Biochemist: What is the target, and where does the binder sit?

Structural biologist: It is a BRCT domain-containing protein from a Treponema species, possibly just one domain of it. A minibinder of 91 residues lies across a site formed largely by strands and loops. Every structure and outcome here comes from a computer prediction, with no binding measured experimentally.

Biochemist: These are the sequences.

Target: MIAVIIAESEDYIKELSQKLDDEGLKIIRYTWLLKALDNLEEINPQRIYVNALDYPRHWKTLVQYTRGNFIEKKPEFFLYQIDNFDEEEREKAKCLDVKLIADVKSLRKIEQSLVMINPHTKKLILGTVSLLKNKSIVFNCEQNESVLCLKPSDLIQKAVLKKNKAISEPVLKISSISQKTLHLEML

Starting binder: GRTYRLNLSLSELYEAIVILLEALERREENGEESALTLEQFMQKLKDELGLPDDVEFDPESEEFIEAMVRMHKNDPDFPDRVAAILQKLLQ

Predicted structure:
């Protein structure tokens, strides 16, 4: 069984590929929609996954083209990264019998998480790690209140970091703050 | 203006509980001191969730997740009370 993924962005490709591999599907990826179209009949896939952010209008053309060209069993179509779909787009997908992966975030394996205490307010800082490289962390706070009274060079001494199943309790220095984004350095 | 309080999403509270449980397990294995023992931390969370004492503490269980959903939906102070437990552990 073959699944085709059509996406320019690398976002969620690893997660989607792992899920499909666990289901026993072989994966072929295209970064160019037109190249995928040229090969779909020969591949004869069971499923086609399209990143809707990469192809916000062209996914409709792909679906209609495929439906016109497959005589036997038609592939199932899936769209992901559909958070920005309005009601009109969702209704169009329903009319075209295209399945929406509404919880694309569930494809994401949470390998990095961080919990901290604001040293001034003594309140929890929760959010998401968007980058962890060497000793640098970029952290997006869930709430505006999380950054109250924080300043560059402040030390966060009460933190728990999970990285690849390993737990550590680093001391973090705030390098910079931009709205709800903290740039942190592990000491 | 509106009253500000910590409006934690259910998923972020749940993740914080899990990661701090793991951190406390690590601290106890290493002989490190904490403001709460593992048993105290688990019991405080069971109390906040309304789970009976004879129910095993298991964050992955259906009972635990249903209690989290119920309390988060029905009690506007629940996130702050859980956050206080988590904050005490990190003190």
């Amino acid at each position: 069984m073959i699944a085709v993924i059509i996406a320019e962005s690398e976002d969620y490709i690893k997660e989607l590929s792992q899920k499909l591999d666990d289901e026993g599907l072989k994966i072929i990826r295209y970064t160019w929609l037109l190249k995928a179209l040229d090969n779909l009949e020969e591949i004869n896939p069971q499923r086609i996954y399209v990143n809707a952010l990469d192809y916000p209008r062209h996914w409709k053309t792909l679906v209609q083209y495929t439906r016109g060209n497959f005589i036997e069993k038609k592939p199932e179509f899936f769209l992901y990264q559909i958070d920005n779909f309005d009601e009109e787009e969702r209704e169009k997908a329903k009319c075209l019998d295209v399945k929406l992966i509404a919880d694309v975030k569930s494809l994401r394996k949470i390998e990095q998480s961080l919990v901290m205490i604001n040293p001034h307010t003594k309140k929890l800082i929760l959010g998401t790690v968007s980058l962890l490289k060497n000793k640098s962390i970029v952290f997006n706070c869930e709430q505006n209140e999380s950054v109250l009274c924080l300043k560059p060079s402040d030390l966060i001494q009460k933190a728990v970091l999970k990285k690849n199943k390993a737990i550590s309790e680093p001391v973090l220095k705030i390098s910079s703050i931009s709205q709800k984004t903290l740039h942190l350095e592990m000491l | 203006g509106r009253t500000y309080r910590l409006n934690l999403s259910l998923s972020e509270l749940y993740e914080a509980i899990v990661i701090l449980l793991e951190a406390l397990e690590r601290r106890e294995e290493n002989g490190e001191e904490s403001a709460l023992t593992l048993e105290q931390f688990m019991q405080k969370l069971k109390d906040e969730l309304g789970l009976p004492d004879d129910v095993e503490f298991d964050p992955e269980s259906e009972e635990f997740i249903e209690a989290m959903v119920r309390m988060h939906k029905n009690d506007p102070d629940f996130p702050d009370r859980v956050a206080a437990i988590l904050q005490k552990l990190l003190q």

How do they meet?

Structural biologist: The binder's first and fourth helices cover a hydrophobic patch that includes target Val115, Ile117, Leu124, Leu126 and Val160. Its N-terminal loop runs beside target Glu142, Gln143 and Glu145.

Biochemist: Each design is compared with the current lead, initially the starting binder. What does Arg27Asn do?

Structural biologist: It ranks worse. Arg27, in the binder's first helix, forms a salt bridge with target Glu169, and with asparagine the binder cannot be placed reliably. A short, neutral side chain presumably cannot maintain that pairing.

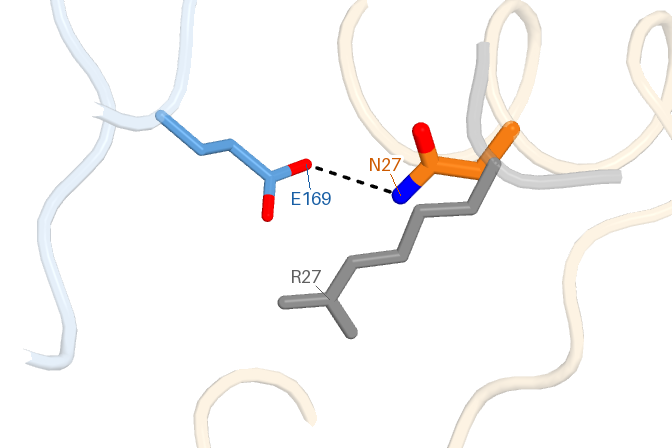
Arg27Asn near target Glu169, overlaid on the earlier design, with the old side chain gray, the new one orange and target residues blue. These views use one predicted model apiece and draw its polar contacts as dashes; the text counts only contacts that most of the models share.

Biochemist: And Gln87Glu, in the fourth helix?

Structural biologist: It is predicted to be tolerated, without a gain. The binder shifts, but the similarly shaped glutamate keeps glutamine's contacts with target Ile117, Lys123 and Leu124, including a hydrogen bond to the Leu124 backbone. The lead stays.

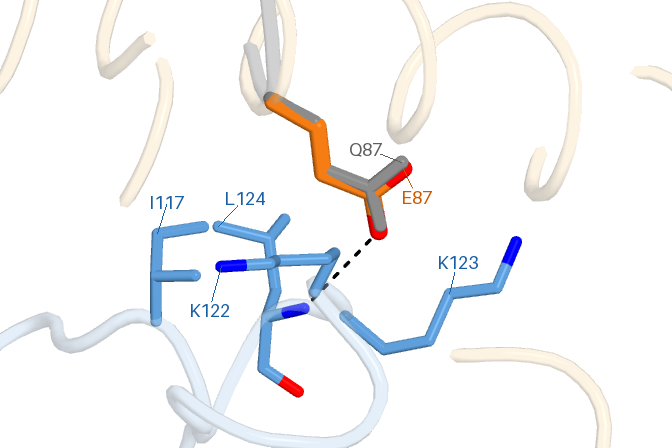
Gln87Glu with target Ile117, Lys122, Lys123 and Leu124.

Biochemist: What about Ser9Ala, in the N-terminal loop?

Structural biologist: It ranks about the same. Serine hydrogen-bonds to target Glu142 through both backbone and side chain, while alanine only grazes it. The binder moves and its Ala16 gains contact with target Val115, which may compensate.

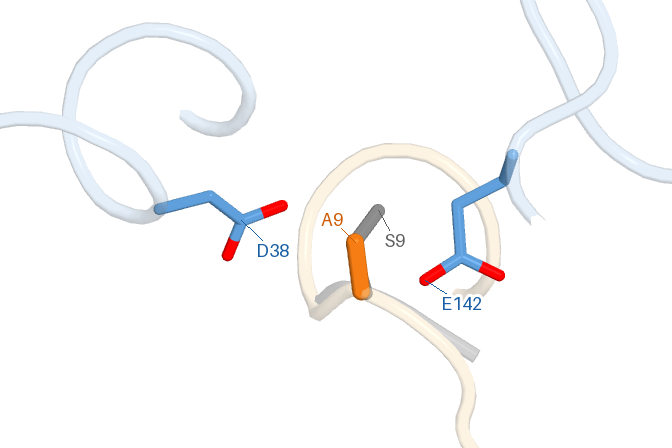
Ser9Ala with target Asp38 and Glu142.

Biochemist: How does Gln91Asn fare, at the C-terminus?

Structural biologist: Predicted binding is essentially unchanged. Glutamine hardly reaches the target, whereas asparagine rests against target Ile117 and hydrogen-bonds to the Lys122 backbone. In the shifted complex, though, binder Ser9 loses a hydrogen bond to target Glu142, so the effects may cancel.

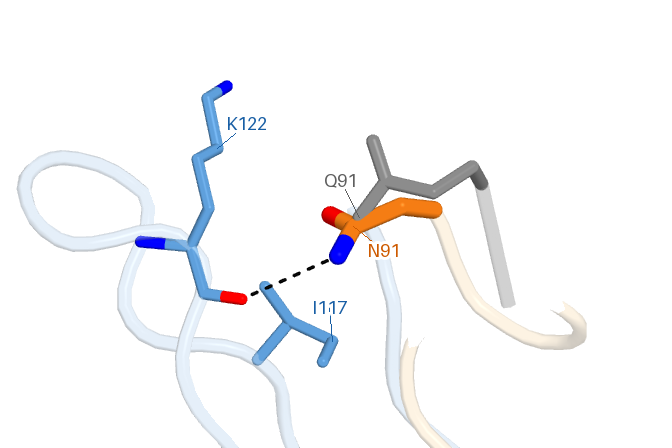
Gln91Asn with target Ile117 and Lys122.

Biochemist: What happens with Glu12Asp, in the first helix?

Structural biologist: The ranking hardly moves. Glutamate lies against target Leu126, Gly127 and Glu142. The binder shifts, and the shorter aspartate loses Gly127 but keeps the other two, with its negative charge close to that of Glu142.

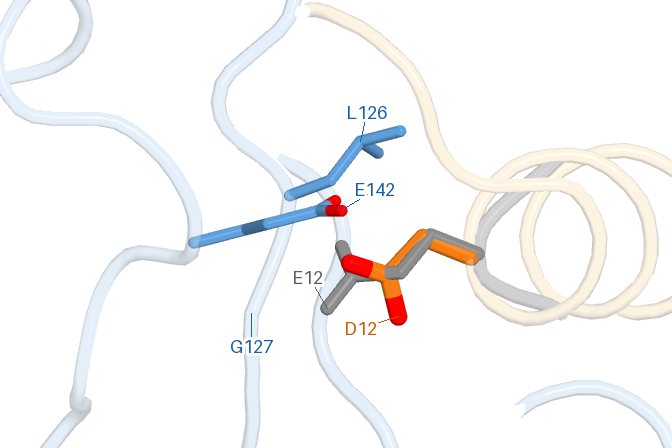
Glu12Asp with target Leu126, Gly127 and Glu142.

Biochemist: And Leu6Met, back in the loop?

Structural biologist: That replacement is predicted to be neutral. Leucine leans on target Gln143 and methionine merely brushes it, so this contact seems to contribute little. The starting binder remains the current lead.

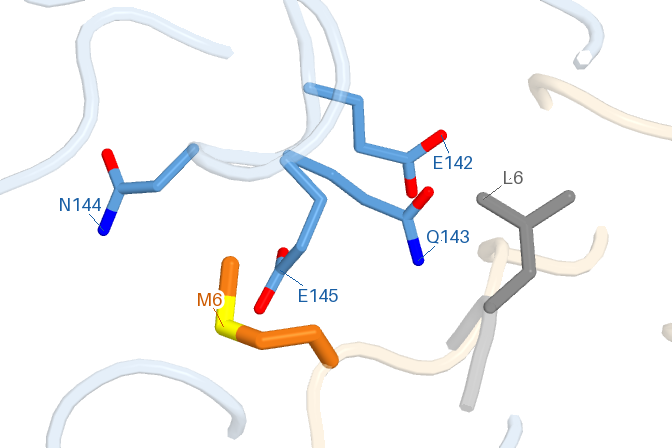
Leu6Met with target Glu142, Gln143, Asn144 and Glu145.

Biochemist: What does Leu90Thr do?

Structural biologist: It is predicted to weaken binding. Leu90, in the binder's fourth helix, covers target Ile117, and the threonine design has no dependable placement. A smaller, more polar residue probably covers that hydrophobic spot poorly.

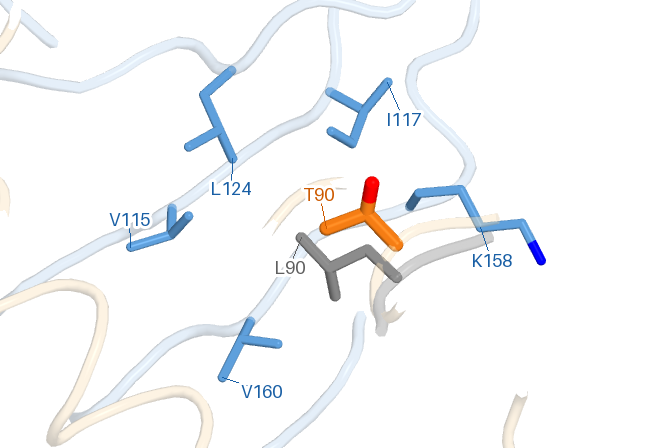
Leu90Thr overlaid on the earlier design, with target Val115, Ile117, Leu124, Lys158 and Val160.

Biochemist: How about Ala16Met, in the first helix?

Structural biologist: It ranks worse. Alanine sits against target Leu126, and with methionine the binder's position becomes uncertain. The likely reason is that the helix lies too close to the target here for a long side chain.

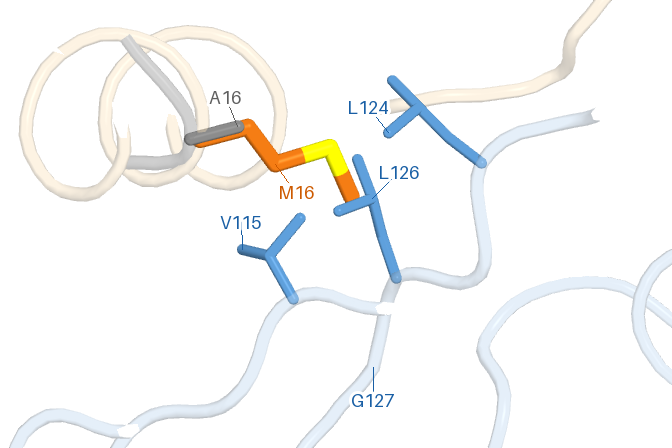
Ala16Met overlaid on the earlier design, with target Val115, Leu124, Leu126 and Gly127.

Biochemist: And Arg26His, further along that helix?

Structural biologist: It is predicted to be damaging. Arginine lies along target Ile167 and forms a salt bridge with Glu169, while the histidine design yields no trustworthy complex. Histidine, shorter and mostly uncharged, seems ill suited to either job.

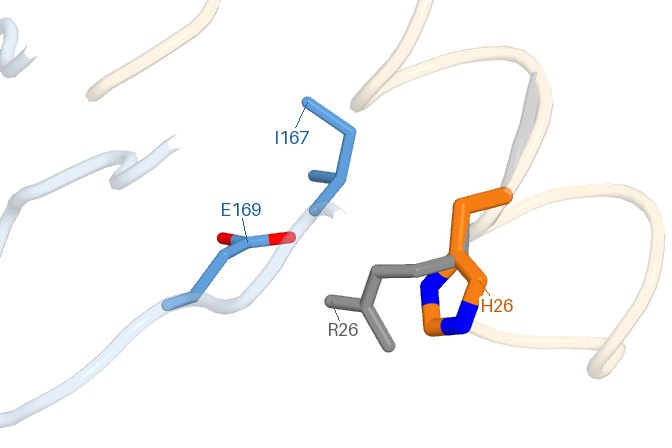
Arg26His overlaid on the earlier design, with target Ile167 and Glu169.

Biochemist: What comes of Val69Lys, in the third helix?

Structural biologist: It is predicted to strengthen binding, and becomes the current lead. Valine has no consistent target contact, but the longer, positive lysine reaches target Asp83 to form a salt bridge, plausibly adding an anchor. Binder Leu8 also gains contact with target Gln143, and binder Glu15 with target Ser113.

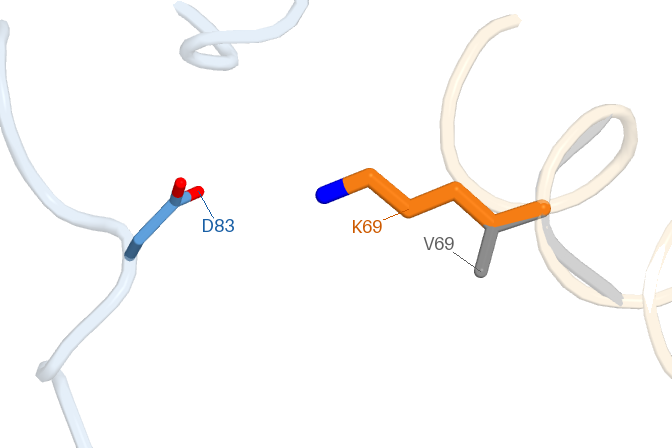
Val69Lys with target Asp83.

Biochemist: On that lead, what does Arg26Trp do?

Structural biologist: It ranks worse. Arginine here touches target Ile167, hydrogen-bonds to its backbone and pairs with Glu169. Tryptophan holds no lasting contact. Together with histidine, this suggests that the position needs reach and positive charge, which a ring does not supply.

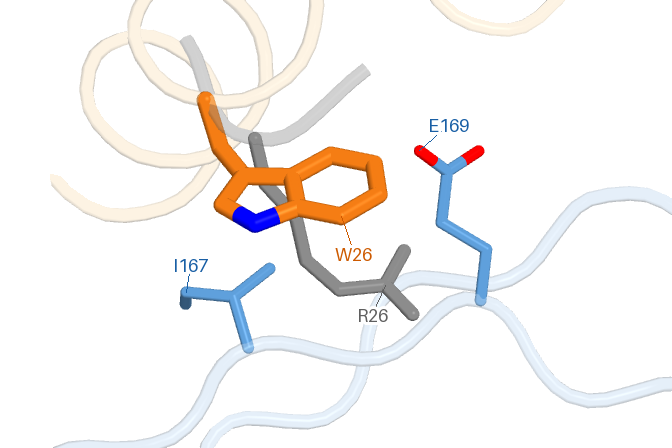
Arg26Trp with target Ile167 and Glu169.

Biochemist: What about Arg5Tyr, Glu15Ser and Leu20Val together?

Structural biologist: They rank level with the current lead, which stays. In the loop, Arg5 only skims target Gln143, whereas tyrosine meets target Leu124 and hydrogen-bonds to its backbone. Binder Tyr4 also gains hydrogen bonds to target Gln143 and Glu145. In the first helix, serine gives up Glu15's salt bridge to target Arg108 and hydrogen bond to Ser113, and valine loses Leu20's contact with target Val160. Gains may offset losses, but the effects cannot be separated.

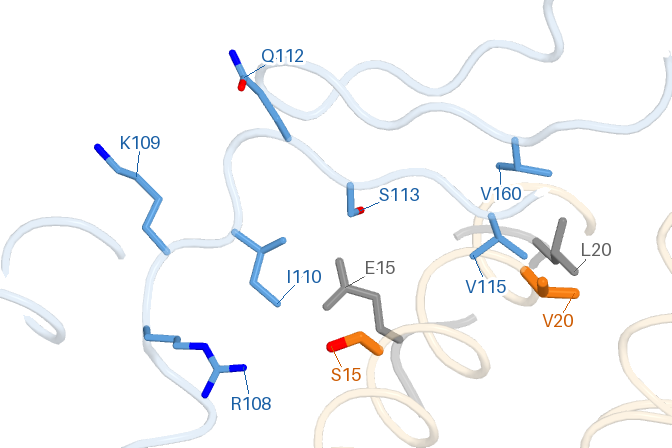
Glu15Ser and Leu20Val with target Arg108, Ile110, Ser113, Val115 and Val160.

Biochemist: And Glu12Asp with Glu60Arg and Ala83Glu?

Structural biologist: The combination is predicted to weaken binding. Binder Asp12 loses target Gly127 and stays near the like-charged Glu142, while loop position 60 has no stable contact either way. In the fourth helix, Ala83 scarcely reaches target Leu124, but glutamate contacts it and hydrogen-bonds to its backbone. Binder Gln87 loses its own bond to that backbone, perhaps through competition, and binder Ile65 loses target Ala102. No single replacement can be blamed.

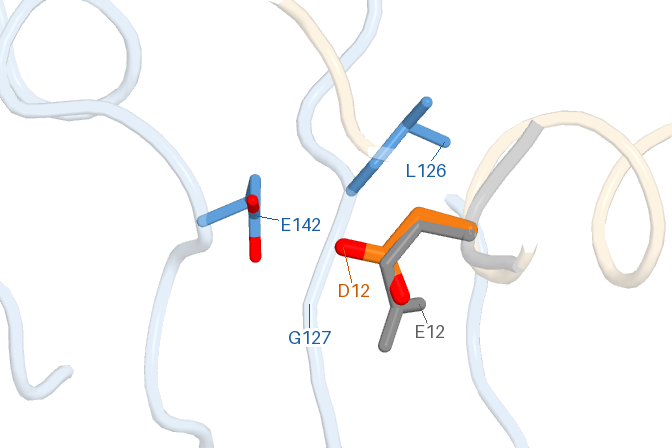
Glu12Asp with target Leu126, Gly127 and Glu142.

Biochemist: How does Ala16Met fare with Lys69 present?

Structural biologist: It ranks far worse. Alanine's contact with target Leu126 again gives way to a complex that cannot be modelled with confidence, supporting the idea that space here is tight.

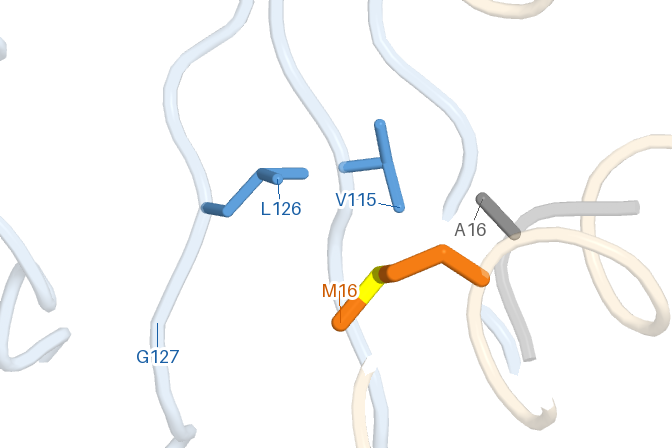
Ala16Met with target Val115, Leu126 and Gly127.

Biochemist: What does Glu22Leu do, in the first helix?

Structural biologist: It is predicted to be damaging. Glutamate touches target Ile167 and forms a salt bridge with Lys162, while leucine keeps only Ile167. Binder Ile65 gains contact with target Asp103, but that apparently does not make up for losing a polar interaction.

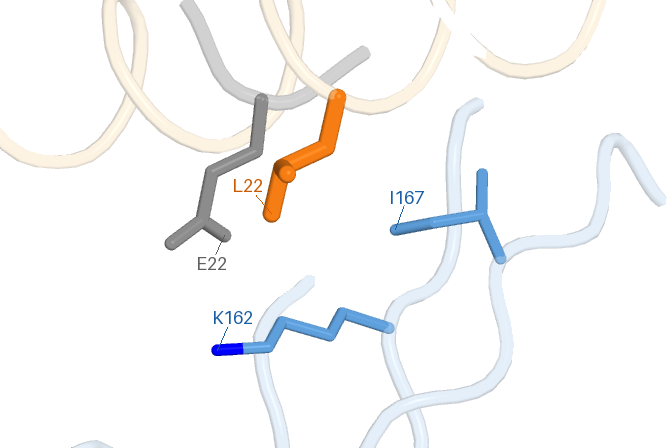
Glu22Leu with target Lys162 and Ile167.

Biochemist: And Glu22Arg, Glu66Arg and Gln87Glu together?

Structural biologist: They rank better, and all three enter the current lead. Arg22 keeps target Ile167 and trades the Lys162 salt bridge for a hydrogen bond to the Lys165 backbone, which leucine's side chain cannot make. It sits near the like-charged Lys162, but binder Glu15 now pairs with that lysine.

In the third helix, Glu66 has no regular partner, whereas arginine forms a salt bridge with the target's Glu87 and lies against its Arg90, despite their shared charge. The binder's own Glu87 keeps glutamine's contacts. Elsewhere, binder Glu62 gains target Ile82 and Ala102, while binder Leu8 and Arg26 lose target Gln143 and Ile167, respectively. Gln87Glu was neutral alone, which points toward the arginines, though neither is isolated.

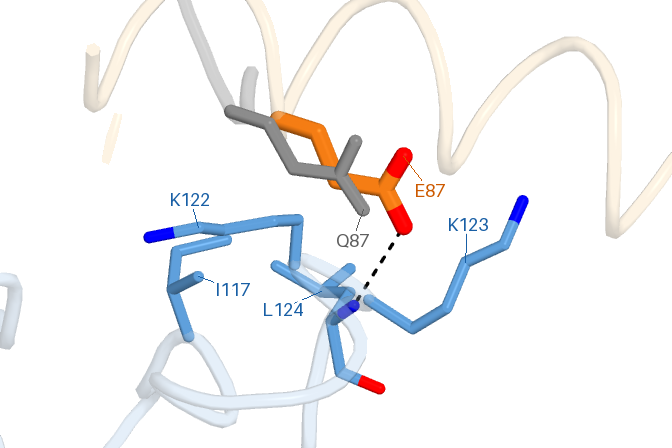
Gln87Glu with target Ile117, Lys122, Lys123 and Leu124.

Biochemist: What happens with Leu6Tyr?

Structural biologist: It is predicted to be advantageous and is carried forward. Leucine has no persistent contact in this lead. Tyrosine nestles against target Lys123 and Leu124 and hydrogen-bonds to the Leu124 backbone, so a ring with a hydroxyl seems to offer what methionine does not. Binder Tyr4, Asn7 and Arg26 gain contacts with target Lys123, Gln143 and Ile167, respectively, although binder Glu87 loses its bond to Leu124.

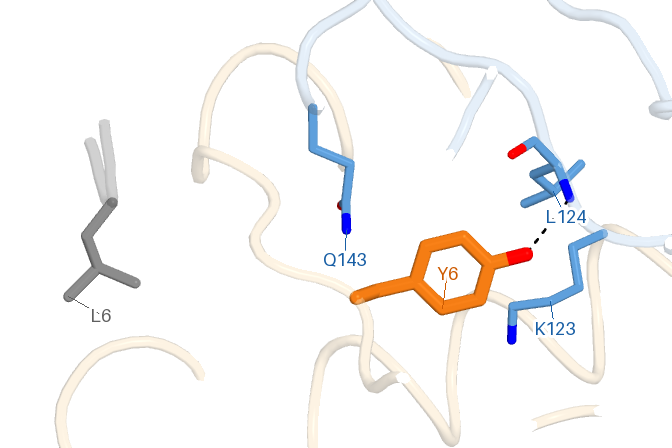
Leu6Tyr with target Lys123, Leu124 and Gln143.

Biochemist: And Glu12Gly?

Structural biologist: It ranks better and becomes the current lead. Glutamate presses against target Gly127 and Glu142, placing two negative charges together. Glycine makes only faint contact with target Leu126 and Glu142, and binder Glu87 regains its hydrogen bond to target Leu124. Relief of repulsion is the likely explanation, consistent with aspartate keeping the charge and bringing no gain.

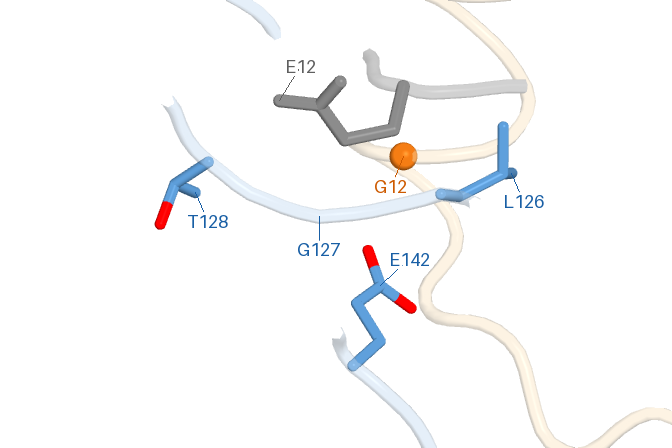
Glu12Gly with target Leu126, Gly127, Thr128 and Glu142.

Biochemist: Which design is best overall?

Structural biologist: That one, carrying Leu6Tyr, Glu12Gly, Glu22Arg, Glu66Arg, Val69Lys and Gln87Glu. It ranks far better than the start, and its interface is predicted with confidence.

Final binder: GRTYRYNLSLSGLYEAIVILLRALERREENGEESALTLEQFMQKLKDELGLPDDVEFDPESEEFIRAMKRMHKNDPDFPDRVAAILEKLLQ

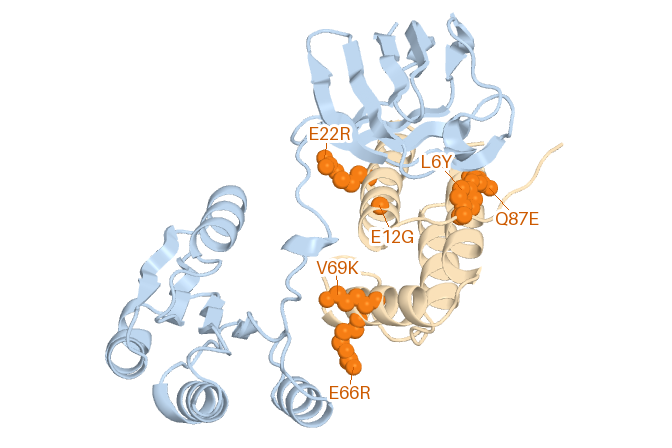
The whole final complex, with the target pale blue, the binder pale orange and side chains that differ from the start as orange spheres.

Biochemist: So what does this target want from a binder?

Structural biologist: The predictions favor a closely fitted hydrophobic center with long polar side chains around it. In the center, binder Ala16 stays small against target Leu126, and Leu90 covers target Ile117. Binder Ile19, Leu20 and Ala23 surround target Val160, and Leu86 meets target Leu124, though these four are not tested singly.

Around it, they favor binder Arg26 and Arg27 facing target Glu169, tyrosine at binder position 6 bonding to the target Leu124 backbone, and glutamine or glutamate at binder position 87. Binder Arg22 and Arg66 are supported only in combination. Lys69 ranks better when introduced, although its salt bridge to target Asp83 is not among the final contacts.

In the binder, the predictions argue against bulk at position 16, a small polar residue at 90, a purely hydrophobic one at 22, losing either arginine at 26 or 27, and an acid at 12 beside target Glu142.